# Mutating a minibinder against TsaE

The target is the bacterial tRNA threonylcarbamoyladenosine biosynthesis protein TsaE.

Target sequence: MKYKTKSATETKLVAKIFAEELIVITPRKRALVVLLKGDLGAGKTTFTQGLMRALGVKKRILSPTFALLRSYTVRAGNFSKVHHFDCYRIGEAKEMNDLGFSDLLKDPKNIILIEWPERIRTILPREKVTVALAHGDTAKERTIEVK

Starting binder: GFESFEEAIRKLKPFKSLLDFMKSLLENNRDELTIRMLRAIKREAKEAKAKLEDELEDYKDDEEFKKLVKEFDEVVEEYDKVIEERESQ

Co-folded model of the target and the binder:
Amino acid sequence: MKYKTKSATETKLVAKIFAEELIVITPRKRALVVLLKGDLGAGKTTFTQGLMRALGVKKRILSPTFALLRSYTVRAGNFSKVHHFDCYRIGEAKEMNDLGFSDLLKDPKNIILIEWPERIRTILPREKVTVALAHGDTAKERTIEVK
Amino acid sequence: GFESFEEAIRKLKPFKSLLDFMKSLLENNRDELTIRMLRAIKREAKEAKAKLEDELEDYKDDEEFKKLVKEFDEVVEEYDKVIEERESQ
Repeated sequence: MKYKTKSATETKLVAKIFAEELIVITPRKRALVVLLKGDLGAGKTTFTQGLMRALGVKKRILSPTFALLRSYTVRAGNFSKVHHFDCYRIGEAKEMNDLGFSDLLKDPKNIILIEWPERIRTILPREKVTVALAHGDTAKERTIEVK
Repeated sequence: GFESFEEAIRKLKPFKSLLDFMKSLLENNRDELTIRMLRAIKREAKEAKAKLEDELEDYKDDEEFKKLVKEFDEVVEEYDKVIEERESQ
């Protein structure tokens, strides 16, 4: 499914309608993993803010860039936690396990959002949802593709 | 009413832009939107209309304001129609 947006408000609406499909997923063995791909300025942070609000995050949503991981308690379908990784600054994929990534993957009540997943390709699970954001034809236009 | 034409456009523009986007989703993505997605967009349209009416109540007699309120109602009805068509299958 592919969308074209021309503003942060539109990108956040796409994130909200995507969340409606996520919360009905019932993972039985592992966390729900959502990959957020796109270049700088493609709208990943805006999309993530909209998605986390739709999943019920009430606290201020801050980029985890320096901390690499921020976690939030939610009530979203069968899910109780959202874990937001920003892998932009990660040096090696195995550093993710120092942050508890492999343990987080084992809990089906977790949603794990990963920005810059290309930095940890070797440890990504097979089962995942990918959201690819790109610049569109104009300066304000973005494309959002859910795979 | 608005104090100037430019002020009215500036205050109404975010609502008009969101409304136009909701229309474009039915034009471009209708068959890809699930019933849950359609209901979520309809809910967002109703909430946006409520914000418009609350935040800009002082402008309720302005023709552009009235037109925008009517357009929100029309979009909600269009989404209702698509939802009903799918539920009747």

All structures and binding outcomes here come from computed predictions of the interface, and none is measured.

## The binder's first helix and the target's N-terminus

Trial 1, F21A+N29K+E32K, is predicted to be strongly deleterious. In the parent, here the starting design, binder F21 lies across target T5, E10, L13 and V14. Binder N29 hydrogen-bonds to the backbone of target K2, and binder E32 rests against target M1. The variant cannot be placed with confidence, so there is no telling which change does the damage.

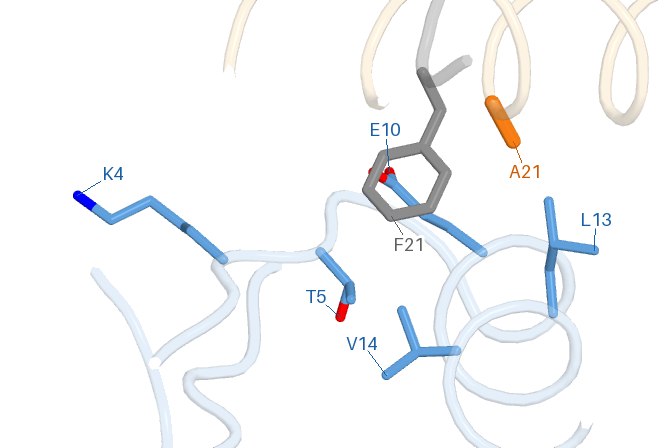
F21A near target T5, E10, L13 and V14, with the old side chain in gray, the new one in orange and target residues in blue. Here and below, any dashes link polar atoms that lie close in one sampled model; a bond that most other predictions lack is treated as absent in the text.

With F21I+M22G, trial 2 ranks far worse, again without a reliable docking. The binder gives up both the aromatic ring and a methionine that touches target L13. Glycine may also loosen the first helix, since it favors a flexible backbone.

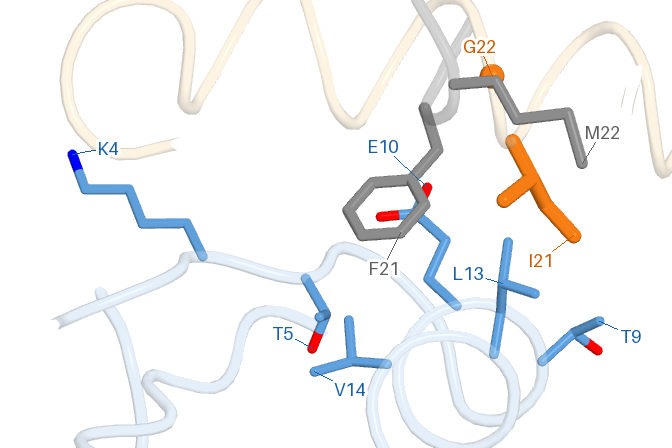
F21I+M22G beside target T9, E10, L13 and V14.

L18F+E32L+E44R, in trial 3, also ranks far worse. In the parent, binder L18 only grazes target T9 and L13, while E44, on the binder's second helix, forms a salt bridge with target K16. Arginine would put like charges together there, but the placement is too uncertain to separate that from the two hydrophobic substitutions.

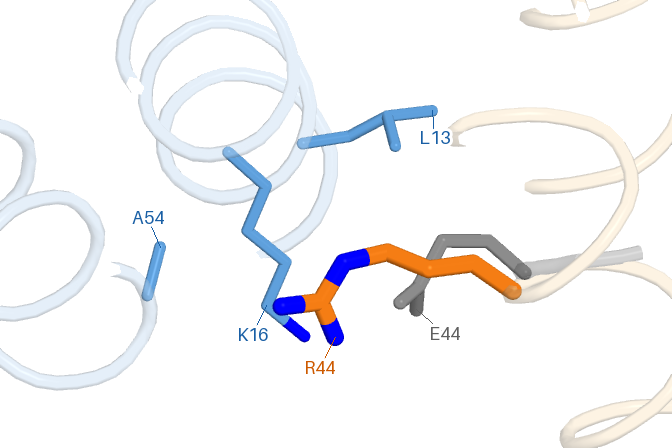
E44R near target L13 and K16, with the variant laid onto the parent's pose.

## The target's opening strand and acidic patch

In trial 4, N29L+R36N is predicted to be neutral. Binder L29 exchanges the hydrogen bond to target K2 for nonpolar contact with target M1, and stays against Y3. On the second helix, N36 loses the arginine's salt bridge to target E21 and hardly reaches the surface. Meanwhile, binder L18 settles against target T9. Either these changes matter little or they cancel.

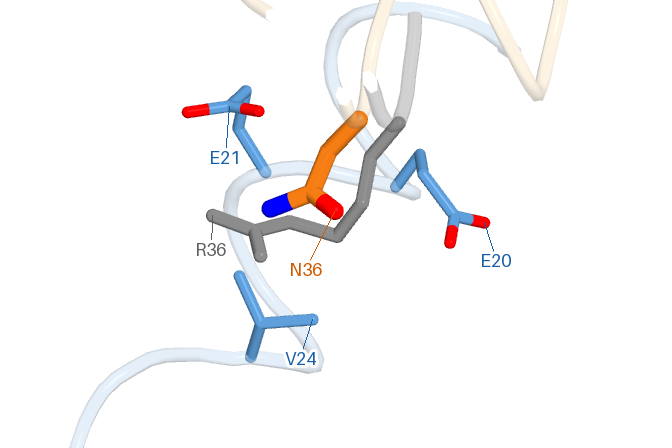
R36N facing target E20, E21 and V24.

Trial 5 introduces N28Q+N29K and ranks better, becoming the parent. Binder K29 keeps the hydrogen bond to the backbone of target K2 while lying along both M1 and Y3. Lysine plausibly suits this strand because it offers a hydrocarbon stem as well as a hydrogen-bond donor. Binder L18 again meets target T9. Position 28 has no persistent target contact before or after, although its contribution is not isolated.

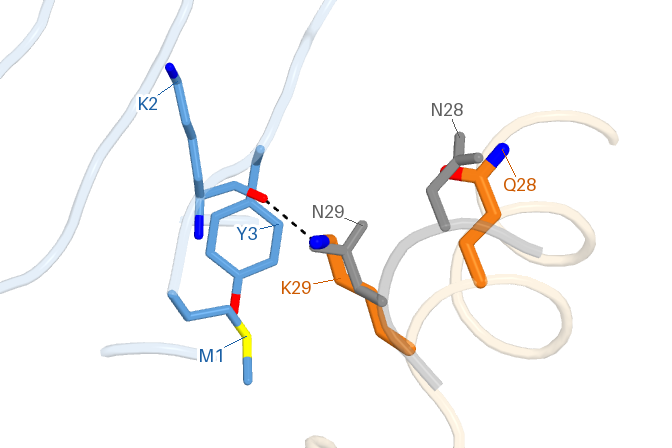
N28Q+N29K alongside target M1, K2 and Y3.

## The middle of the target helix

The combination in trial 6, L25I+A40F+I41V, is predicted to be deleterious. Binder I25 leaves target Y3 and only brushes L13 and I17. Where the binder's alanine touched target E20, F40 also covers K16 and I17, and binder V41 stays on I17. Binder R36 gains a salt bridge to target E20, but the bridges from binder R43 to E20 and binder E44 to K16 disappear. With so much traded, no single mutation stands out as the cause.

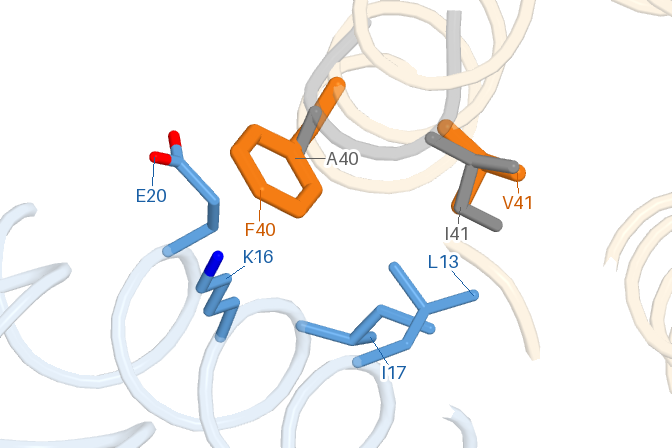
A40F+I41V against target L13, K16, I17 and E20.

Trial 7, F21L+K29F+M37Q, ranks far worse. Binder L21 retains target E10 and L13 but misses T5 and V14, while binder F29 covers M1 and Y3 without the bond to K2. Binder Q37 keeps the methionine's neighbors and bonds to the backbone of target I17. Elsewhere, binder S17 bonds to target S7 and E10, and binder K13 approaches the like charge of target K140. The losses and that repulsion may outweigh the new bonds.

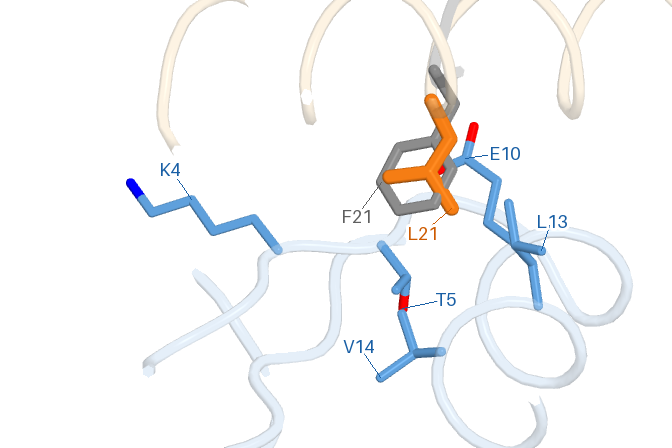
F21L among target T5, E10, L13 and V14.

For M37L+I41L in trial 8, the prediction is strongly deleterious. Little is lost locally: binder L37 still meets target I17 and E21, and binder L41 adds L13 to its contact with I17. Farther away, binder M22 leaves target L13, and binder K29 lifts off M1 and Y3. I suspect the differently shaped side chains shift the binder's seating, as even conservative swaps can.

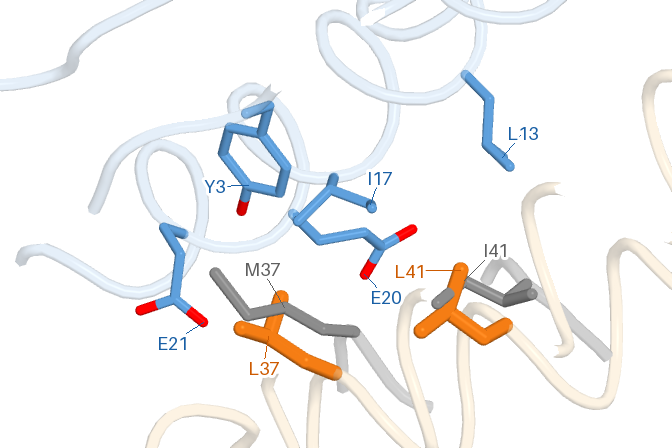
M37L+I41L next to target L13, I17 and E21.

T34S+M37S+A40F ranks better in trial 9 and is carried forward. Binder S34, in the loop between the first two helices, hydrogen-bonds to target E21, which the parent's threonine only skims. Binder S37 bonds to the same glutamate, giving up the methionine's contact with target I17, while binder F40 spreads over K16, I17 and E20.

As in trial 6, binder R36 engages target E20 and I23, and binder E44 loses K16, so those shifts alone do not explain the gain. A reasonable reading is that small hydroxyls satisfy the target's carboxylate while the ring takes over the nonpolar surface.

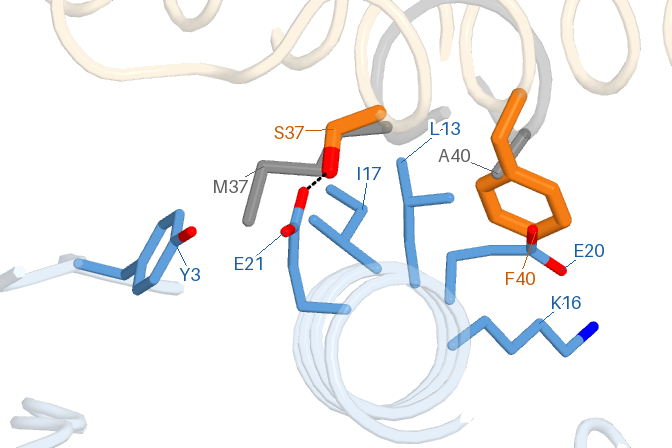
M37S+A40F along target K16, I17, E20 and E21.

Trial 10, G1D+R36E+F40V, comes out ranking far worse. Binder position 1 stays clear of the target. Binder E36 forfeits the arginine's salt bridge and backbone hydrogen bond to target E20, leaving acid beside acid, and binder V40 falls short of target K16 and I17. Charge repulsion and lost coverage are both likely costs, and the restored bridge from binder E44 to target K16 does not offset them.

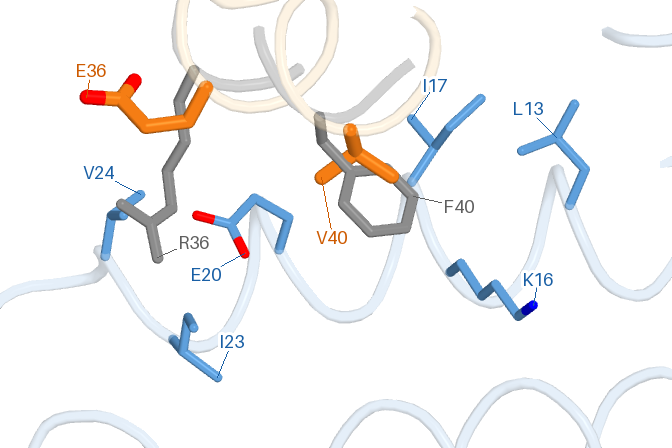
R36E+F40V opposite target K16, I17, E20, I23 and V24.

In trial 11, L18Y+S37N is predicted to be deleterious. Binder Y18 sits more fully against target T9 and L13 than the leucine does. Binder N37 preserves the hydrogen bond to target E21 and also reaches I17. Both add contact, so the contacts do not explain this outcome.

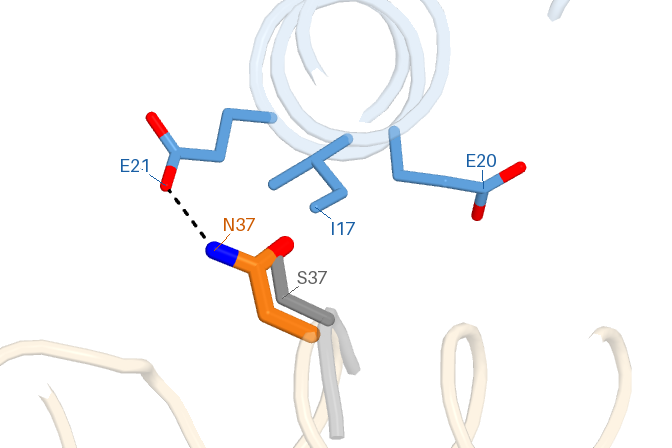
S37N near target I17, E20 and E21.

## Both ends of the interface

F21M+K29I+S37W makes trial 12 rank far worse, with no dependable model of the complex. The binder loses its ring over target L13 and V14, its lysine at the strand and its serine at target E21 all at once. Tryptophan may be too bulky for the serine's place, but that remains a guess.

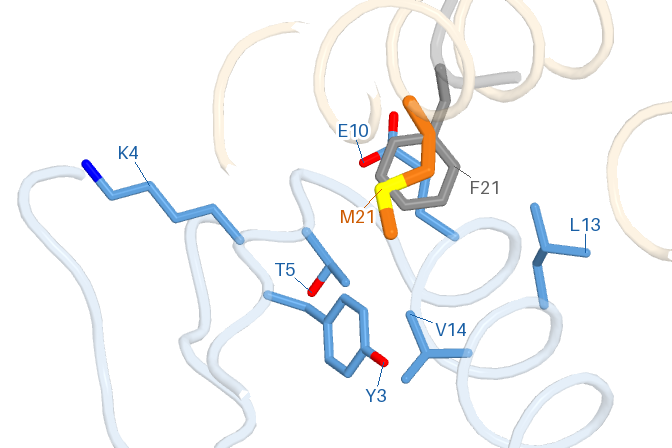
F21M close to target T5, E10, L13 and V14.

Trial 13 tests K29P+R36Q+S37H, which is predicted to be strongly deleterious and likewise has no trustworthy docking. Proline lacks the amide hydrogen that a helix needs and could distort the binder beside the target strand. Glutamine removes the charge paired with target E20, and histidine replaces the small donor to target E21.

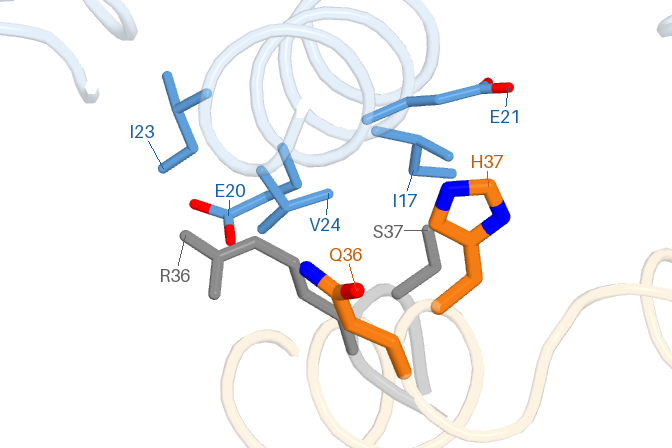
R36Q+S37H by target I17, E20, E21 and V24.

## The first helix around target E10 and L13

With S17H+L25T, trial 14 ranks far worse. Binder H17, like the serine, only brushes target E10. Binder T25 is smaller and more polar than leucine and keeps just a glancing contact with target Y3. Binder F21 also loses target T5, and binder E32 loses M1. Weaker packing along this helix is a plausible cause, although binder F40 now reaches target L13.

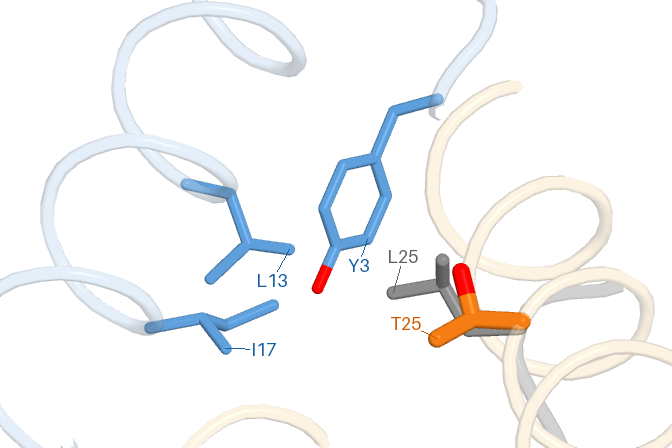
L25T facing target Y3, L13 and I17.

Trial 15, I9E+F21A+L25I, is predicted to be beneficial and supplies the new parent. Binder position 9 has no lasting target contact either way. Binder A21 sits against target T9 and E10, and binder I25 moves from Y3 onto E10, L13 and I17, partly covering the surface the ring vacates. Binder S17 meets target T9, S24 bonds to E10, and Q28 bonds to E10 and the backbone of K4. The binder's M22, E32 and R36 let go of target L13, M1 and I23, respectively.

Both F21A and L25I appear in earlier combinations that rank worse, so context matters. My inference is that removing the ring lets the helix reseat, with isoleucine supplying the nonpolar contact and Q28, inherited from trial 5, now within bonding reach.

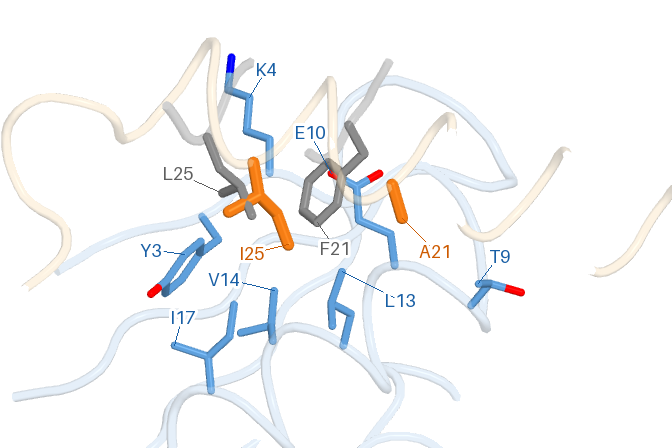
F21A+L25I against target T9, E10, L13 and I17.

## The second helix and the edge of the strand

E32D+F40H+E44Y ranks far worse in trial 16. Binder D32 remains as marginal to target M1 as the glutamate. Binder H40 holds target K16 and E20 but loses I17, and binder I25 also leaves I17, touching Y3 instead. Binder Y44 adds contact with target L13 and K16. Uncovering the hydrophobic I17 may cost more than the tyrosine returns.

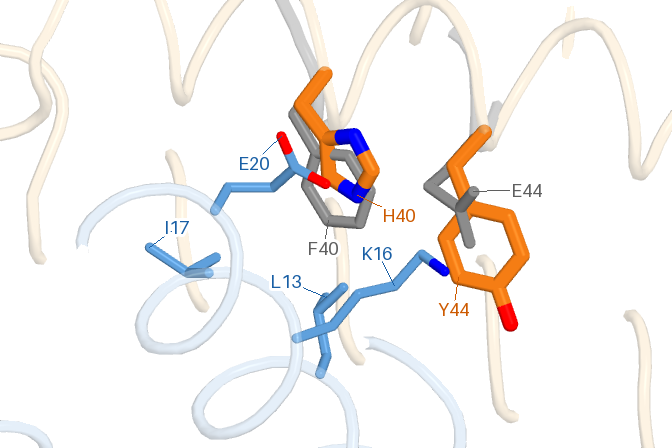
F40H+E44Y beside target L13, K16, I17 and E20.

The prediction for trial 17, Q28E+R36H, is deleterious. Binder E28 gains a salt bridge to target K6, but gives up the bonds to K4 and E10 and puts its charge near E10. This fits, since a carboxylate cannot donate hydrogen bonds as the glutamine amide does. Binder H36 still hydrogen-bonds to target E20 and touches V24, but without the salt bridge. Either mutation could be responsible.

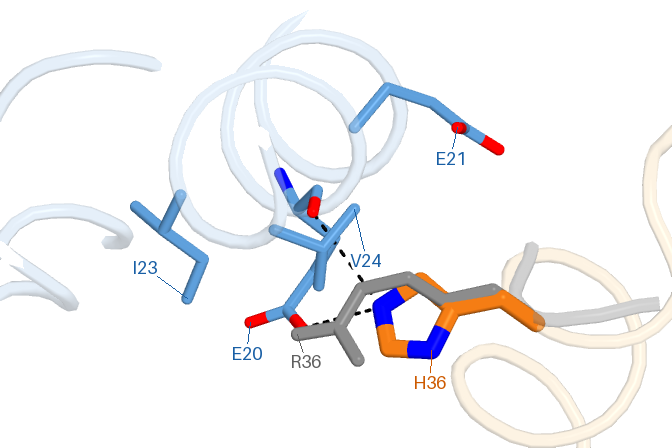
R36H near target E20, E21 and V24.

## Binder positions over the target helix

Trial 18, A21R+E32I, ranks far worse, and its placement is uncertain. The parent's alanine sits directly against target T9 and E10, so arginine may crowd the reseated helix despite the favorable charge nearby. Binder position 32 hardly contacts target M1 in the parent, but a contribution from isoleucine cannot be excluded.

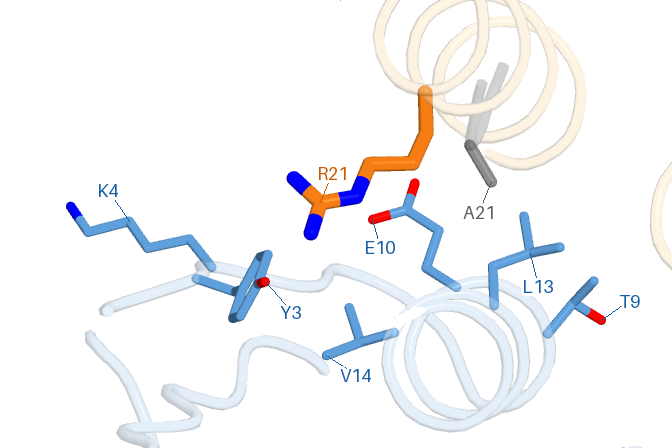
A21R next to target T9, E10, L13 and V14.

A21N+F40Q, in trial 19, is predicted to be strongly deleterious, again with no reliable arrangement of the complex. Polar amides replace both the binder's methyl group against target T9 and E10 and its ring over target K16, I17 and E20. Poorer nonpolar packing at either site could account for the result.

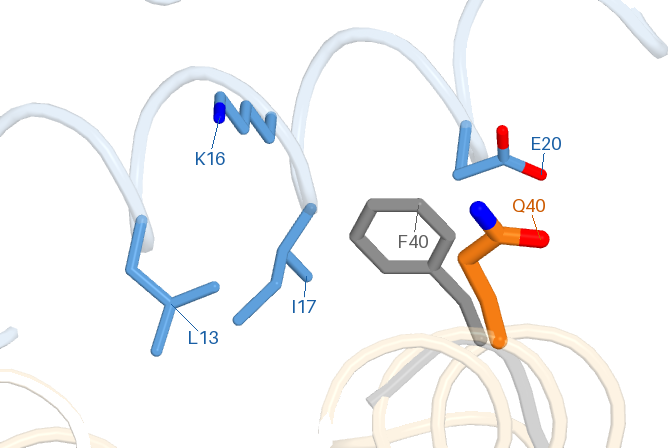
F40Q by target L13, K16, I17 and E20, with the variant superposed on the parent's pose.

## What the TsaE surface wants

The best design comes from trial 15 and carries I9E+F21A+L25I+N28Q+N29K+T34S+M37S+A40F. It ranks far better than the start, and its interface is predicted with confidence.

Best design: GFESFEEAERKLKPFKSLLDAMKSILEQKRDELSIRSLRFIKREAKEAKAKLEDELEDYKDDEEFKKLVKEFDEVVEEYDKVIEERESQ

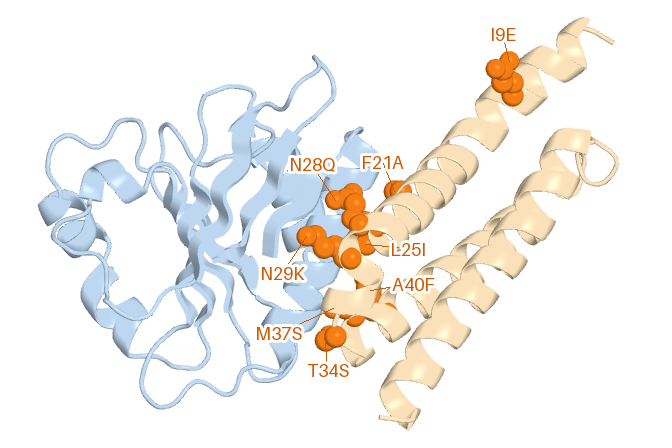
The whole final complex, with the target in pale blue, the binder in pale orange and side chains that differ from the start as orange spheres.

Every trial combines mutations, so these preferences are inferred from sets of changes. Over the target helix, the predictions favor nonpolar coverage of L13 and I17. Binder I25 reaches both, I41 rests on I17, and F40 spans K16, I17 and E20. Alanine at binder position 21 is favored in the company of I25, with binder S17 and L18 against target T9.

Around that core, the predictions favor hydrogen-bond donors. At the target strand, binder Q28 reaches the backbone of K4, and binder K29 bonds to K2 while lying along M1 and Y3. Among the target's acids, E10 takes binder S24 and Q28, E21 takes the small hydroxyls of binder S34 and S37, and E20 pairs with binder R36.

The predictions argue against acids at binder positions 28 and 36, smaller or more polar replacements for F40, threonine at 25, and glycine or proline in the contacting stretch of the first helix. Once the binder has A21 and S37, they also disfavor enlarging either, even where a bigger side chain adds contact.